Side-chain edits in a minibinder against a RelE/ParE family toxin

The target was a type II toxin-antitoxin system RelE/ParE family toxin from Pseudomonadota: MWSVETLDKRVDRELEKLPRDLFARFLRIADLLTEQGPETVGMPHVRSLSGAGGLWEIRMSGKDGIARAIYVKASGQRLIVVHAFLKKTQKTPKTALETARKRAKEVI

The starting design was a helical minibinder of 83 residues: QKKRKISQRDARKIIYEFLEENENKSDKQLAKDFPKFAKEYAKEKGLDISELEKLFKLAKEKVIESGEGLILVFLLFFQGRRQ

The two are predicted to dock like this:
């Protein structure tokens, strides 16, 4: 059975900063991922970040804006969220991708 | 009438449904309202809410009494369940 976890307190703090409607969206999509598995859940909820070496994004939208949570697949059927942020533009910022890539290397 | 234990998935469902139904409330008001919502949900679904009593206590202590954010309380609860 799949689990959705955060990498550490850095990601916990990023999720804490989200508006509550976007945090609720995160929890709802996490529930879908654990129930159906990452190979079944896709757009509009989740997509692969092409060219990013195994990074995926959870897509949260609501009345308080747009947010993203980037995760990687890890051993033992774990999905590890490595970065979460509010989206200020139409595309994922290069700095968010760089942060996610660096943190993904810490996943065991 | 045997009640099923609350799983981590059940807890996520209770929380996100609560937040979606209560969008225009302060964190303190949400912390006050959450136990009733959770108890009603659990009664409807045949869930044993004993695992949520710690969450109710954390919300009272950290949000109502100390003014901390409710999302932090939910995250602390999930961290404790992983141990």
């Amino acid at each position: 059975m799949w689990s959705v976890e955060t990498l550490d307190k850095r990601v916990d703090r990023e999720l804490e900063k989200l508006p509550r409607d976007l945090f609720a969206r995160f929890l709802r999509i996490a529930d879908l991922l654990t129930e159906q598995g990452p190979e079944t859940v896709g757009m509009p909820h989740v997509r692969s970040l092409s060219g990013a070496g195994g990074l995926w994004e959870i897509r949260m939208s609501g009345k308080d804006g747009i947010a993203r949570a980037i995760y990687v697949k890890a051993s033992g059927q774990r999905l590890i969220v490595v970065h979460a942020f509010l989206k200020k533009t139409q595309k994922t910022p290069k700095t968010a991708l760089e942060t996610a890539r660096k943190r993904a290397k810490e996943v065991i | 009438q045997k009640k099923r234990k609350i799983s981590q998935r059940d807890a996520r469902k209770i929380i996100y449904e609560f937040l979606e139904e209560n969008e225009n409330k302060s964190d303190k008001q949400l912390a006050k309202d959450f136990p009733k919502f959770a108890k009603e949900y659990a009664k409807e679904k045949g869930l044993d809410i004993s695992e949520l009593e710690k969450l109710f206590k954390l919300a009272k202590e950290k949000v109502i009494e100390s003014g901390e954010g409710l999302i932090l309380v939910f995250l602390l609860f999930f961290q404790g369940r992983r141990q």

The site was a largely helical face of the target, with nonpolar Leu15, Phe23, Ala24 and Leu27 bordered by acidic Asp12, Glu16, Asp31 and Glu35 and basic Arg20 and Arg28. The binder met it mainly through helices 1 and 4. All structures and binding outcomes here were computed, not measured. Each mutant was made from, and compared with, the best design so far, called the parent sequence.

1. With R12W+K25Q, predicted association with the target seemed to hold. Binder Arg12, in helix 1, had touched target Leu27 and hydrogen-bonded to Thr34. Tryptophan gave up that bond and spread over Val4, Leu27, Ala30 and Asp31. Binder loop residue 25 kept its backbone hydrogen bond to target Arg20. The broader contact brought no net gain, and neither edit was kept.

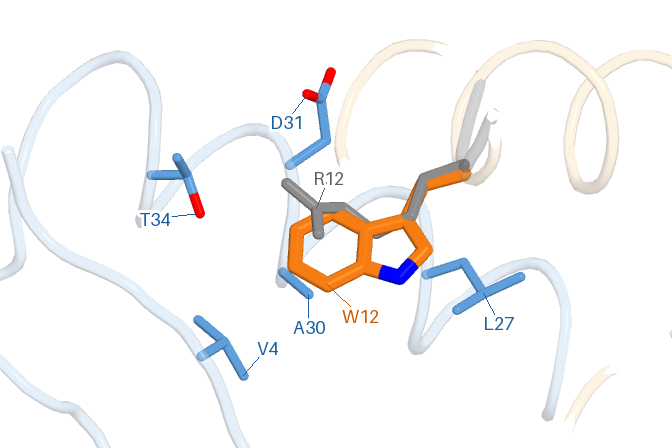
R12W near target Leu27, Asp31 and Thr34, with the old side chain gray, the new one orange and target residues blue. In every panel, a dashed line is a polar contact in that particular model; the description keeps to bonds found in a majority of the models.

2. Predicted binding after I71E deteriorated sharply. Ile71, in binder helix 4, had rested against target Glu16, Arg20 and Phe23, whereas the mutant could not be placed reliably. A carboxylate probably suited neither the aromatic ring nor the neighboring acid.

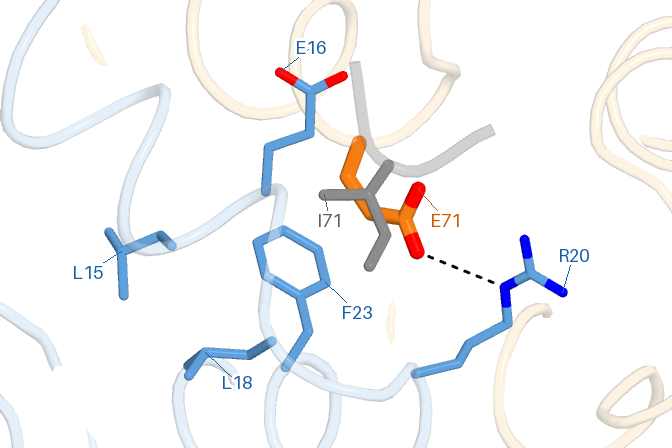
I71E with target Glu16, Arg20 and Phe23.

3. Predicted affinity for the K13N mutant went down steeply. Lys13, in binder helix 1, had lain against target Asp31, and with asparagine no dependable complex emerged. The length and positive charge of lysine may both have mattered at this acidic edge.

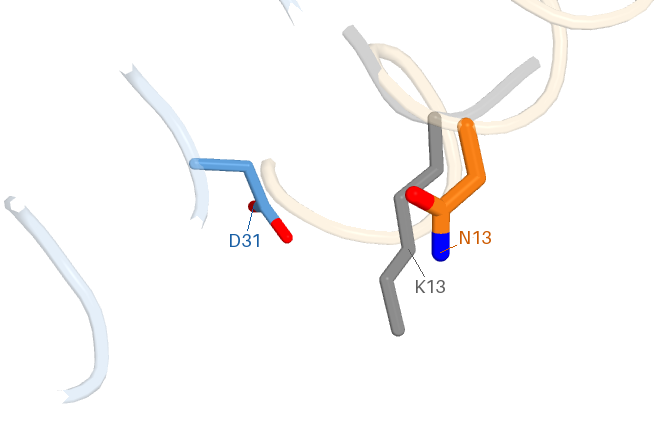
K13N with target Asp31.

4. I71P was predicted to favor complex formation, and it entered the parent sequence. Proline kept the contacts with target Glu16 and Phe23 but left Arg20, and the binder shifted. Its Arg12 traded target Leu27 and Thr34 for salt bridges to Asp31 and Glu35, its Leu72 reached Asp12, and its Ile15 drew back from Leu27. Proline is uncharged, unlike glutamate, and is often tolerated in the first turn of a helix. The benefit may have come from this repositioning.

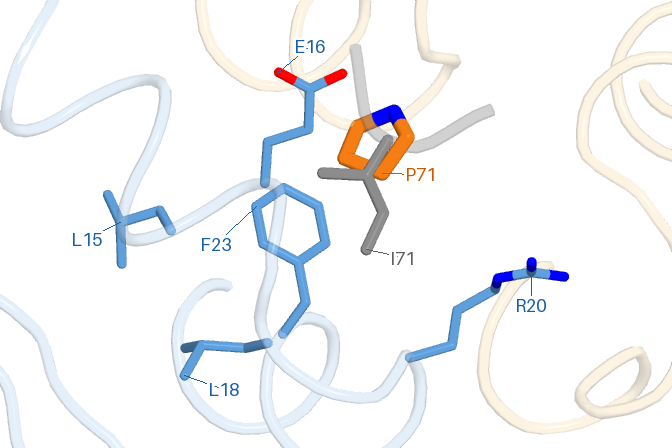
I71P with target Glu16, Arg20 and Phe23.

5. Introducing F78L gave no real shift in predicted binding. Either side chain, on binder helix 4, leaned on target Leu27, so a smaller hydrophobic group apparently sufficed. Elsewhere, binder Arg12 exchanged its salt bridges for its earlier contacts. Phenylalanine was retained.

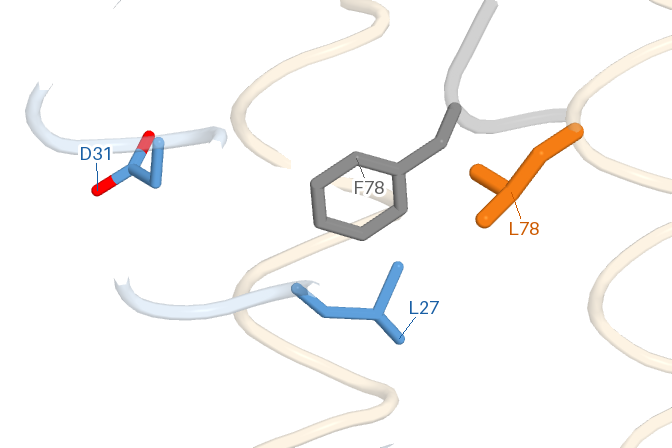
F78L with target Leu27 and Asp31.

6. The R9K+L72K mutant showed reduced predicted binding. In binder helix 1, Lys9 preserved arginine's salt bridge to target Glu35, while in helix 4 residue 72 moved from target Asp12 to Glu16. The binder settled differently, and its Arg12 lost the bridges to Asp31 and Glu35. This comparison alone could not divide the cost between the edits.

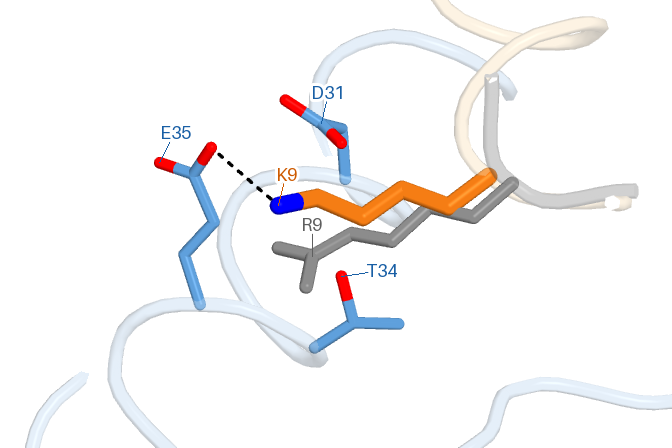
R9K with target Asp31, Thr34 and Glu35, the old binder overlaid on the new pose.

7. With R9K alone, modelled association seemed to deteriorate greatly. Lysine again paired with target Glu35, but binder Arg12 lost its bridge to that residue. Arginine offers more hydrogen-bonding geometries than lysine and may have organized this charged cluster better, though so small a change in contacts hardly explained the size of the decline.

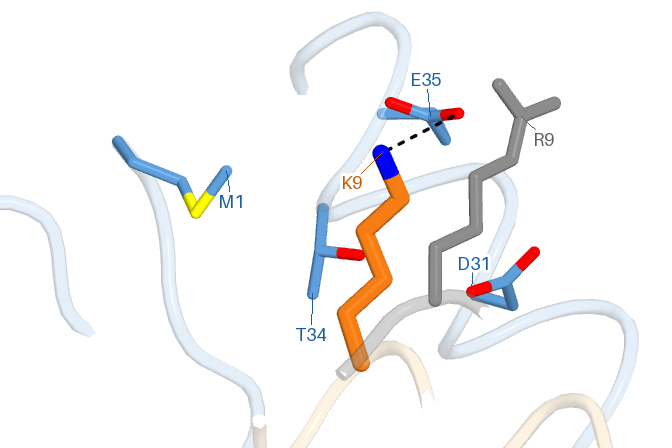
R9K with target Met1, Asp31, Thr34 and Glu35.

8. Computed binding after L70I remained comparable. Neither isomer at this position in binder helix 4 made lasting contact with the target, consistent with a neutral exchange. Leucine stayed.

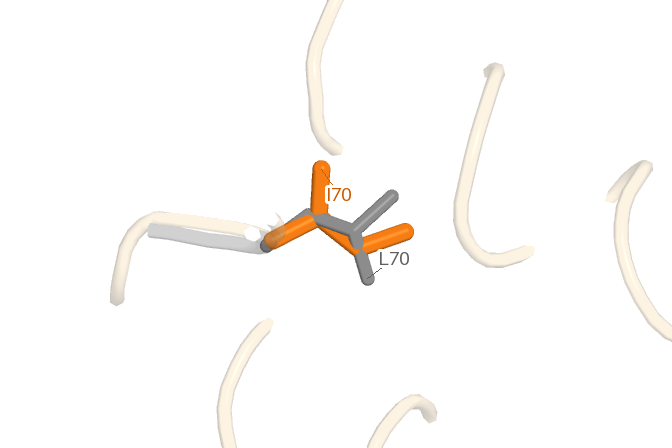
L70I, with no target residue near enough to draw.

9. Predicted affinity for the R9K+E23S mutant went up, and both edits were carried forward. Binder Lys9 touched target Glu35 without arginine's salt bridge. In a binder loop, Glu23 had paired with target Lys63, whereas serine only grazed Arg20 and Asp21. Since R9K alone had hurt the same parent sequence, the rescue belonged to E23S. Removing a negative charge near target Asp21 may have helped, but the contacts offered no clear explanation.

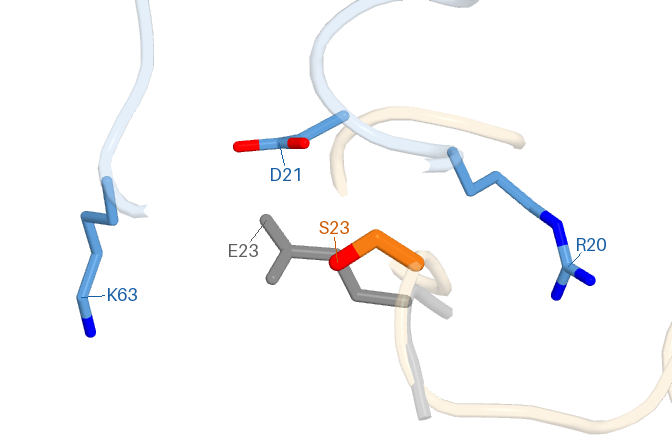
E23S with target Arg20, Asp21 and Lys63.

10. I15M likely favored complex formation, according to the prediction, and joined the parent sequence. Both side chains, on binder helix 1, only brushed target Leu27, but binder Phe78 gained contact with Ala30. Flexible methionine may have acted indirectly, by adjusting how the binder's helices packed.

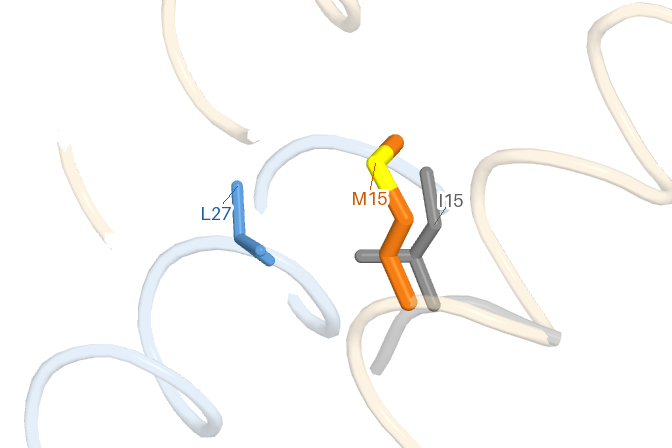
I15M with target Leu27.

11. Introducing E21Q left expected binding about where it was, and the edit was dropped. Neither the acid nor the amide on binder helix 1 engaged the target consistently, so this charge seemed to matter little.

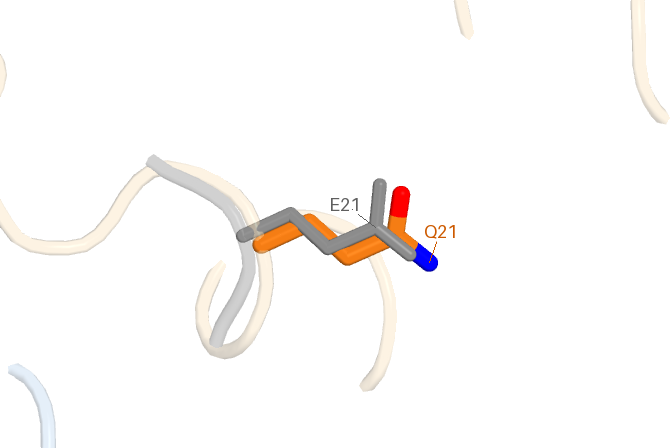
E21Q, with no target residue within drawing range.

12. The L72K mutant showed weaker modelled binding. Binder Leu72 had lain across target Asp12 and Glu16, while lysine touched only Glu16. Binder Gly69 also lost its backbone hydrogen bond to Glu16, and binder Leu75 parted from target Thr6. As in mutant 6, lysine formed no salt bridge despite the acids nearby, suggesting that an opposite charge alone was not enough here.

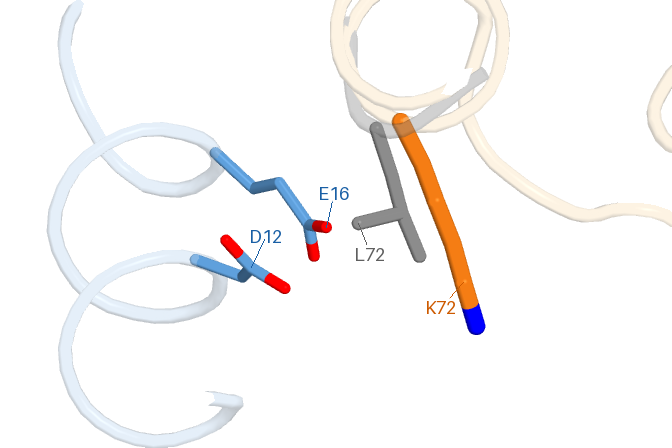
L72K with target Asp12 and Glu16.

13. With K25Q+L75V, predicted association seemed to deteriorate severely, and no trustworthy arrangement was found. Binder Lys25 had made a backbone hydrogen bond to target Arg20, and Leu75 of helix 4 had nestled among target Thr6, Asp12, Leu15 and Phe23. Valine is shorter and less suited to helices, and K25Q had been tolerated in mutant 1. L75V was thus the likelier cause, although it was never tested alone.

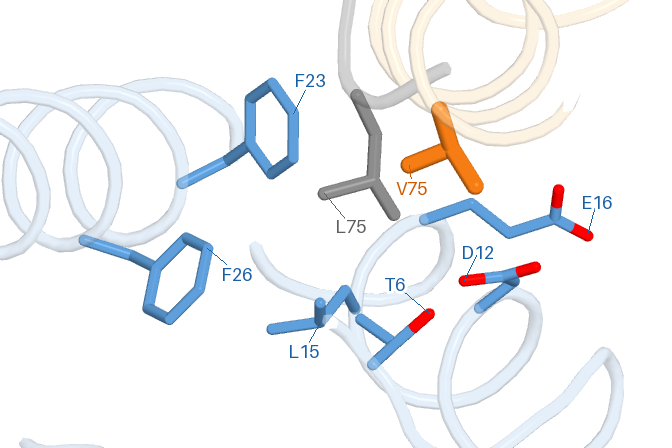
L75V with target Thr6, Asp12, Leu15 and Phe23.

14. Predicted binding after E17D deteriorated. Glu17 of binder helix 1 had only skimmed target Arg28, whereas aspartate formed a salt bridge with it. Binder Glu20 gained a bridge to target Arg25, but binder Pro71 lost contact with Glu16. That loss, or aspartate's poorer helix propensity, may have outweighed the added ion pairs.

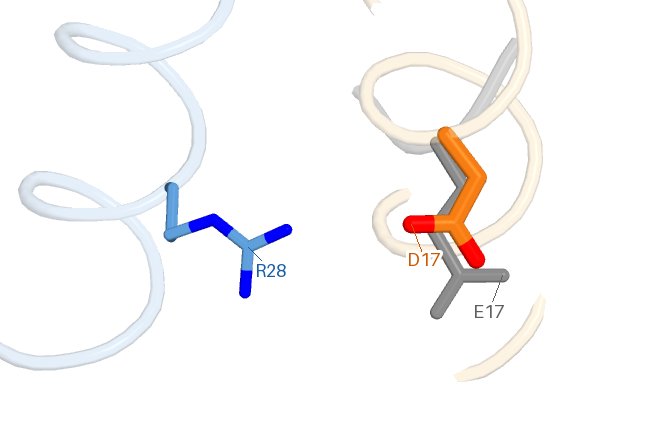
E17D with target Arg28.

15. Predicted affinity for the L19F mutant fell a long way. Leu19, in binder helix 1, had touched target Arg20 and Phe23. The ring reached Ala24 and Leu27 as well, while binder Leu30 lost contact with target Arg20 and binder Ser23 gained it. Phenylalanine may have been too bulky for the middle of the interface.

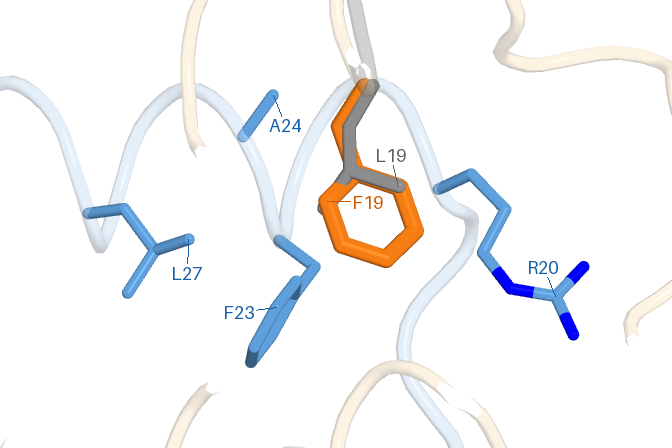
L19F with target Arg20, Phe23, Ala24 and Leu27.

16. S66G was computed to favor complex formation and was adopted into the parent sequence. Residue 66, in binder helix 3, had no persistent target contact in either form. Binder Glu68 came close to the like-charged target Glu16, and binder Leu72 left Asp12, neither an obvious benefit. Glycine may have eased the turn toward helix 4, but the contacts did not explain the gain.

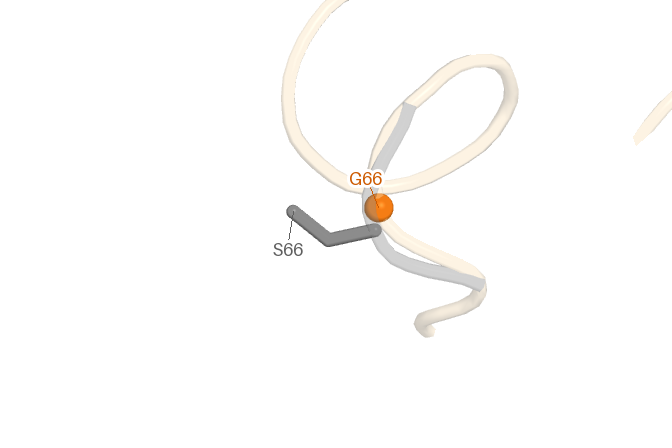
S66G, with no target residue close enough to show.

17. Introducing E20S+R81Y brought a large decline in predicted binding. Glu20 of binder helix 1 had formed a salt bridge with target Arg28, while serine scarcely reached Asp21 and Ala24. Arg81, in the binder's tail, had hydrogen-bonded to target Thr6 and paired with Asp12, while tyrosine found no stable partner. The bridge from binder Lys9 to target Glu35, present again in the parent sequence, also disappeared. Lost charge pairing was a plausible cause, though neither edit was isolated.

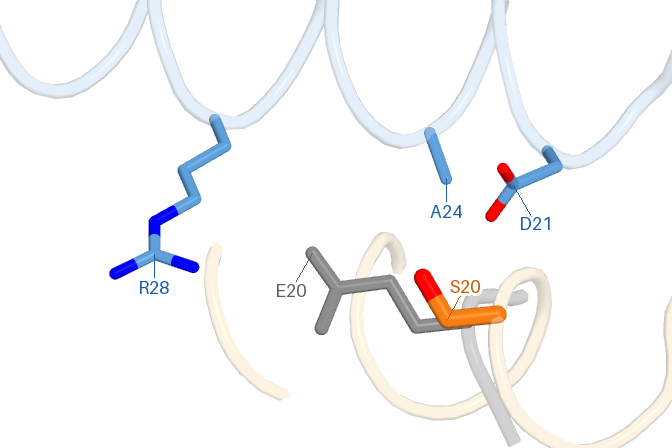
E20S with target Asp21, Ala24 and Arg28.

18. The L30E+L76K mutant showed greatly reduced predicted binding. In binder helix 2, residue 30 exchanged packing against target Arg20 for a salt bridge, and in helix 4, residue 76 lost a faint contact with target Asp12. Binder Lys25 lost its backbone bond to Arg20, and binder Lys9 its bridge to Glu35. Either new charge could have disturbed the binder's own hydrophobic packing.

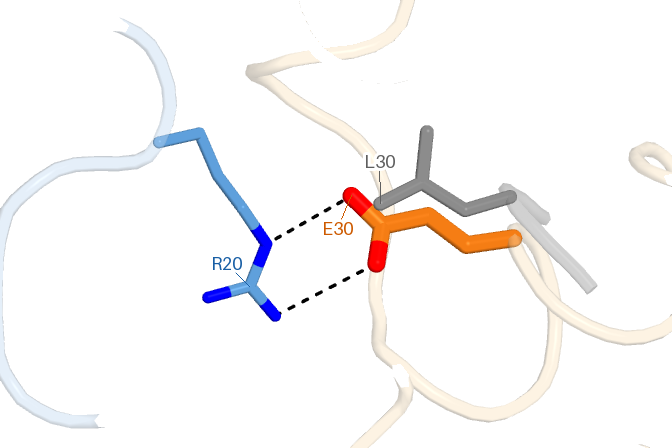
L30E with target Arg20.

The best design was mutant 16, which carried R9K+I15M+E23S+S66G+I71P and was predicted to bind far better than the start: QKKRKISQKDARKIMYEFLEENSNKSDKQLAKDFPKFAKEYAKEKGLDISELEKLFKLAKEKVIEGGEGLPLVFLLFFQGRRQ

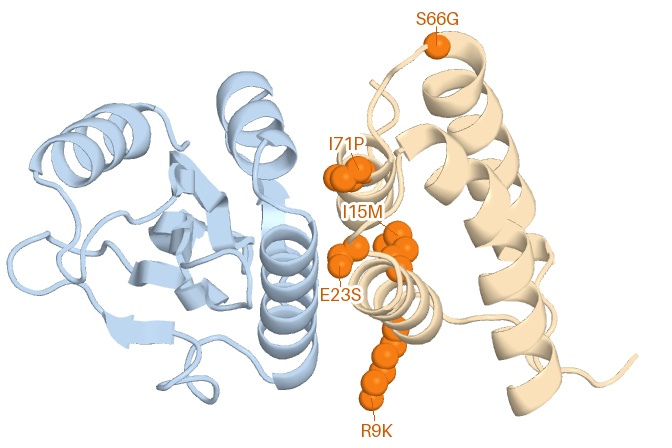
The final complex, with the target pale blue, the binder pale orange and side chains that differ from the start as orange spheres.

The predictions favored a binder with a closely fitted nonpolar center: Leu19, Pro71 and Leu75 against target Phe23, and Tyr16, Phe74 and Phe78 against target Leu27. Leucine also served at position 78. Around that center, they favored long, charged side chains, with binder Lys9, Arg12 and Lys13 toward the acidic edge at target Asp31 and Glu35, Glu20 opposite target Arg28, and Arg81 opposite target Asp12. Binder Gln79 hydrogen-bonded to target Thr6, while binder Lys25, Asp27 and Leu30 held target Arg20. Met15, Ser23 and Gly66 helped despite little direct contact, and Lys9 was favored only in company with Ser23.

The predictions disfavored glutamate at binder position 71, lysine at 72, phenylalanine at 19, and the shorter asparagine at 13 or aspartate at 17. They also disfavored K25Q+L75V, E20S+R81Y and L30E+L76K as pairs. An extra contact or salt bridge was a poor guide to predicted binding unless the rest of the interface was considered with it.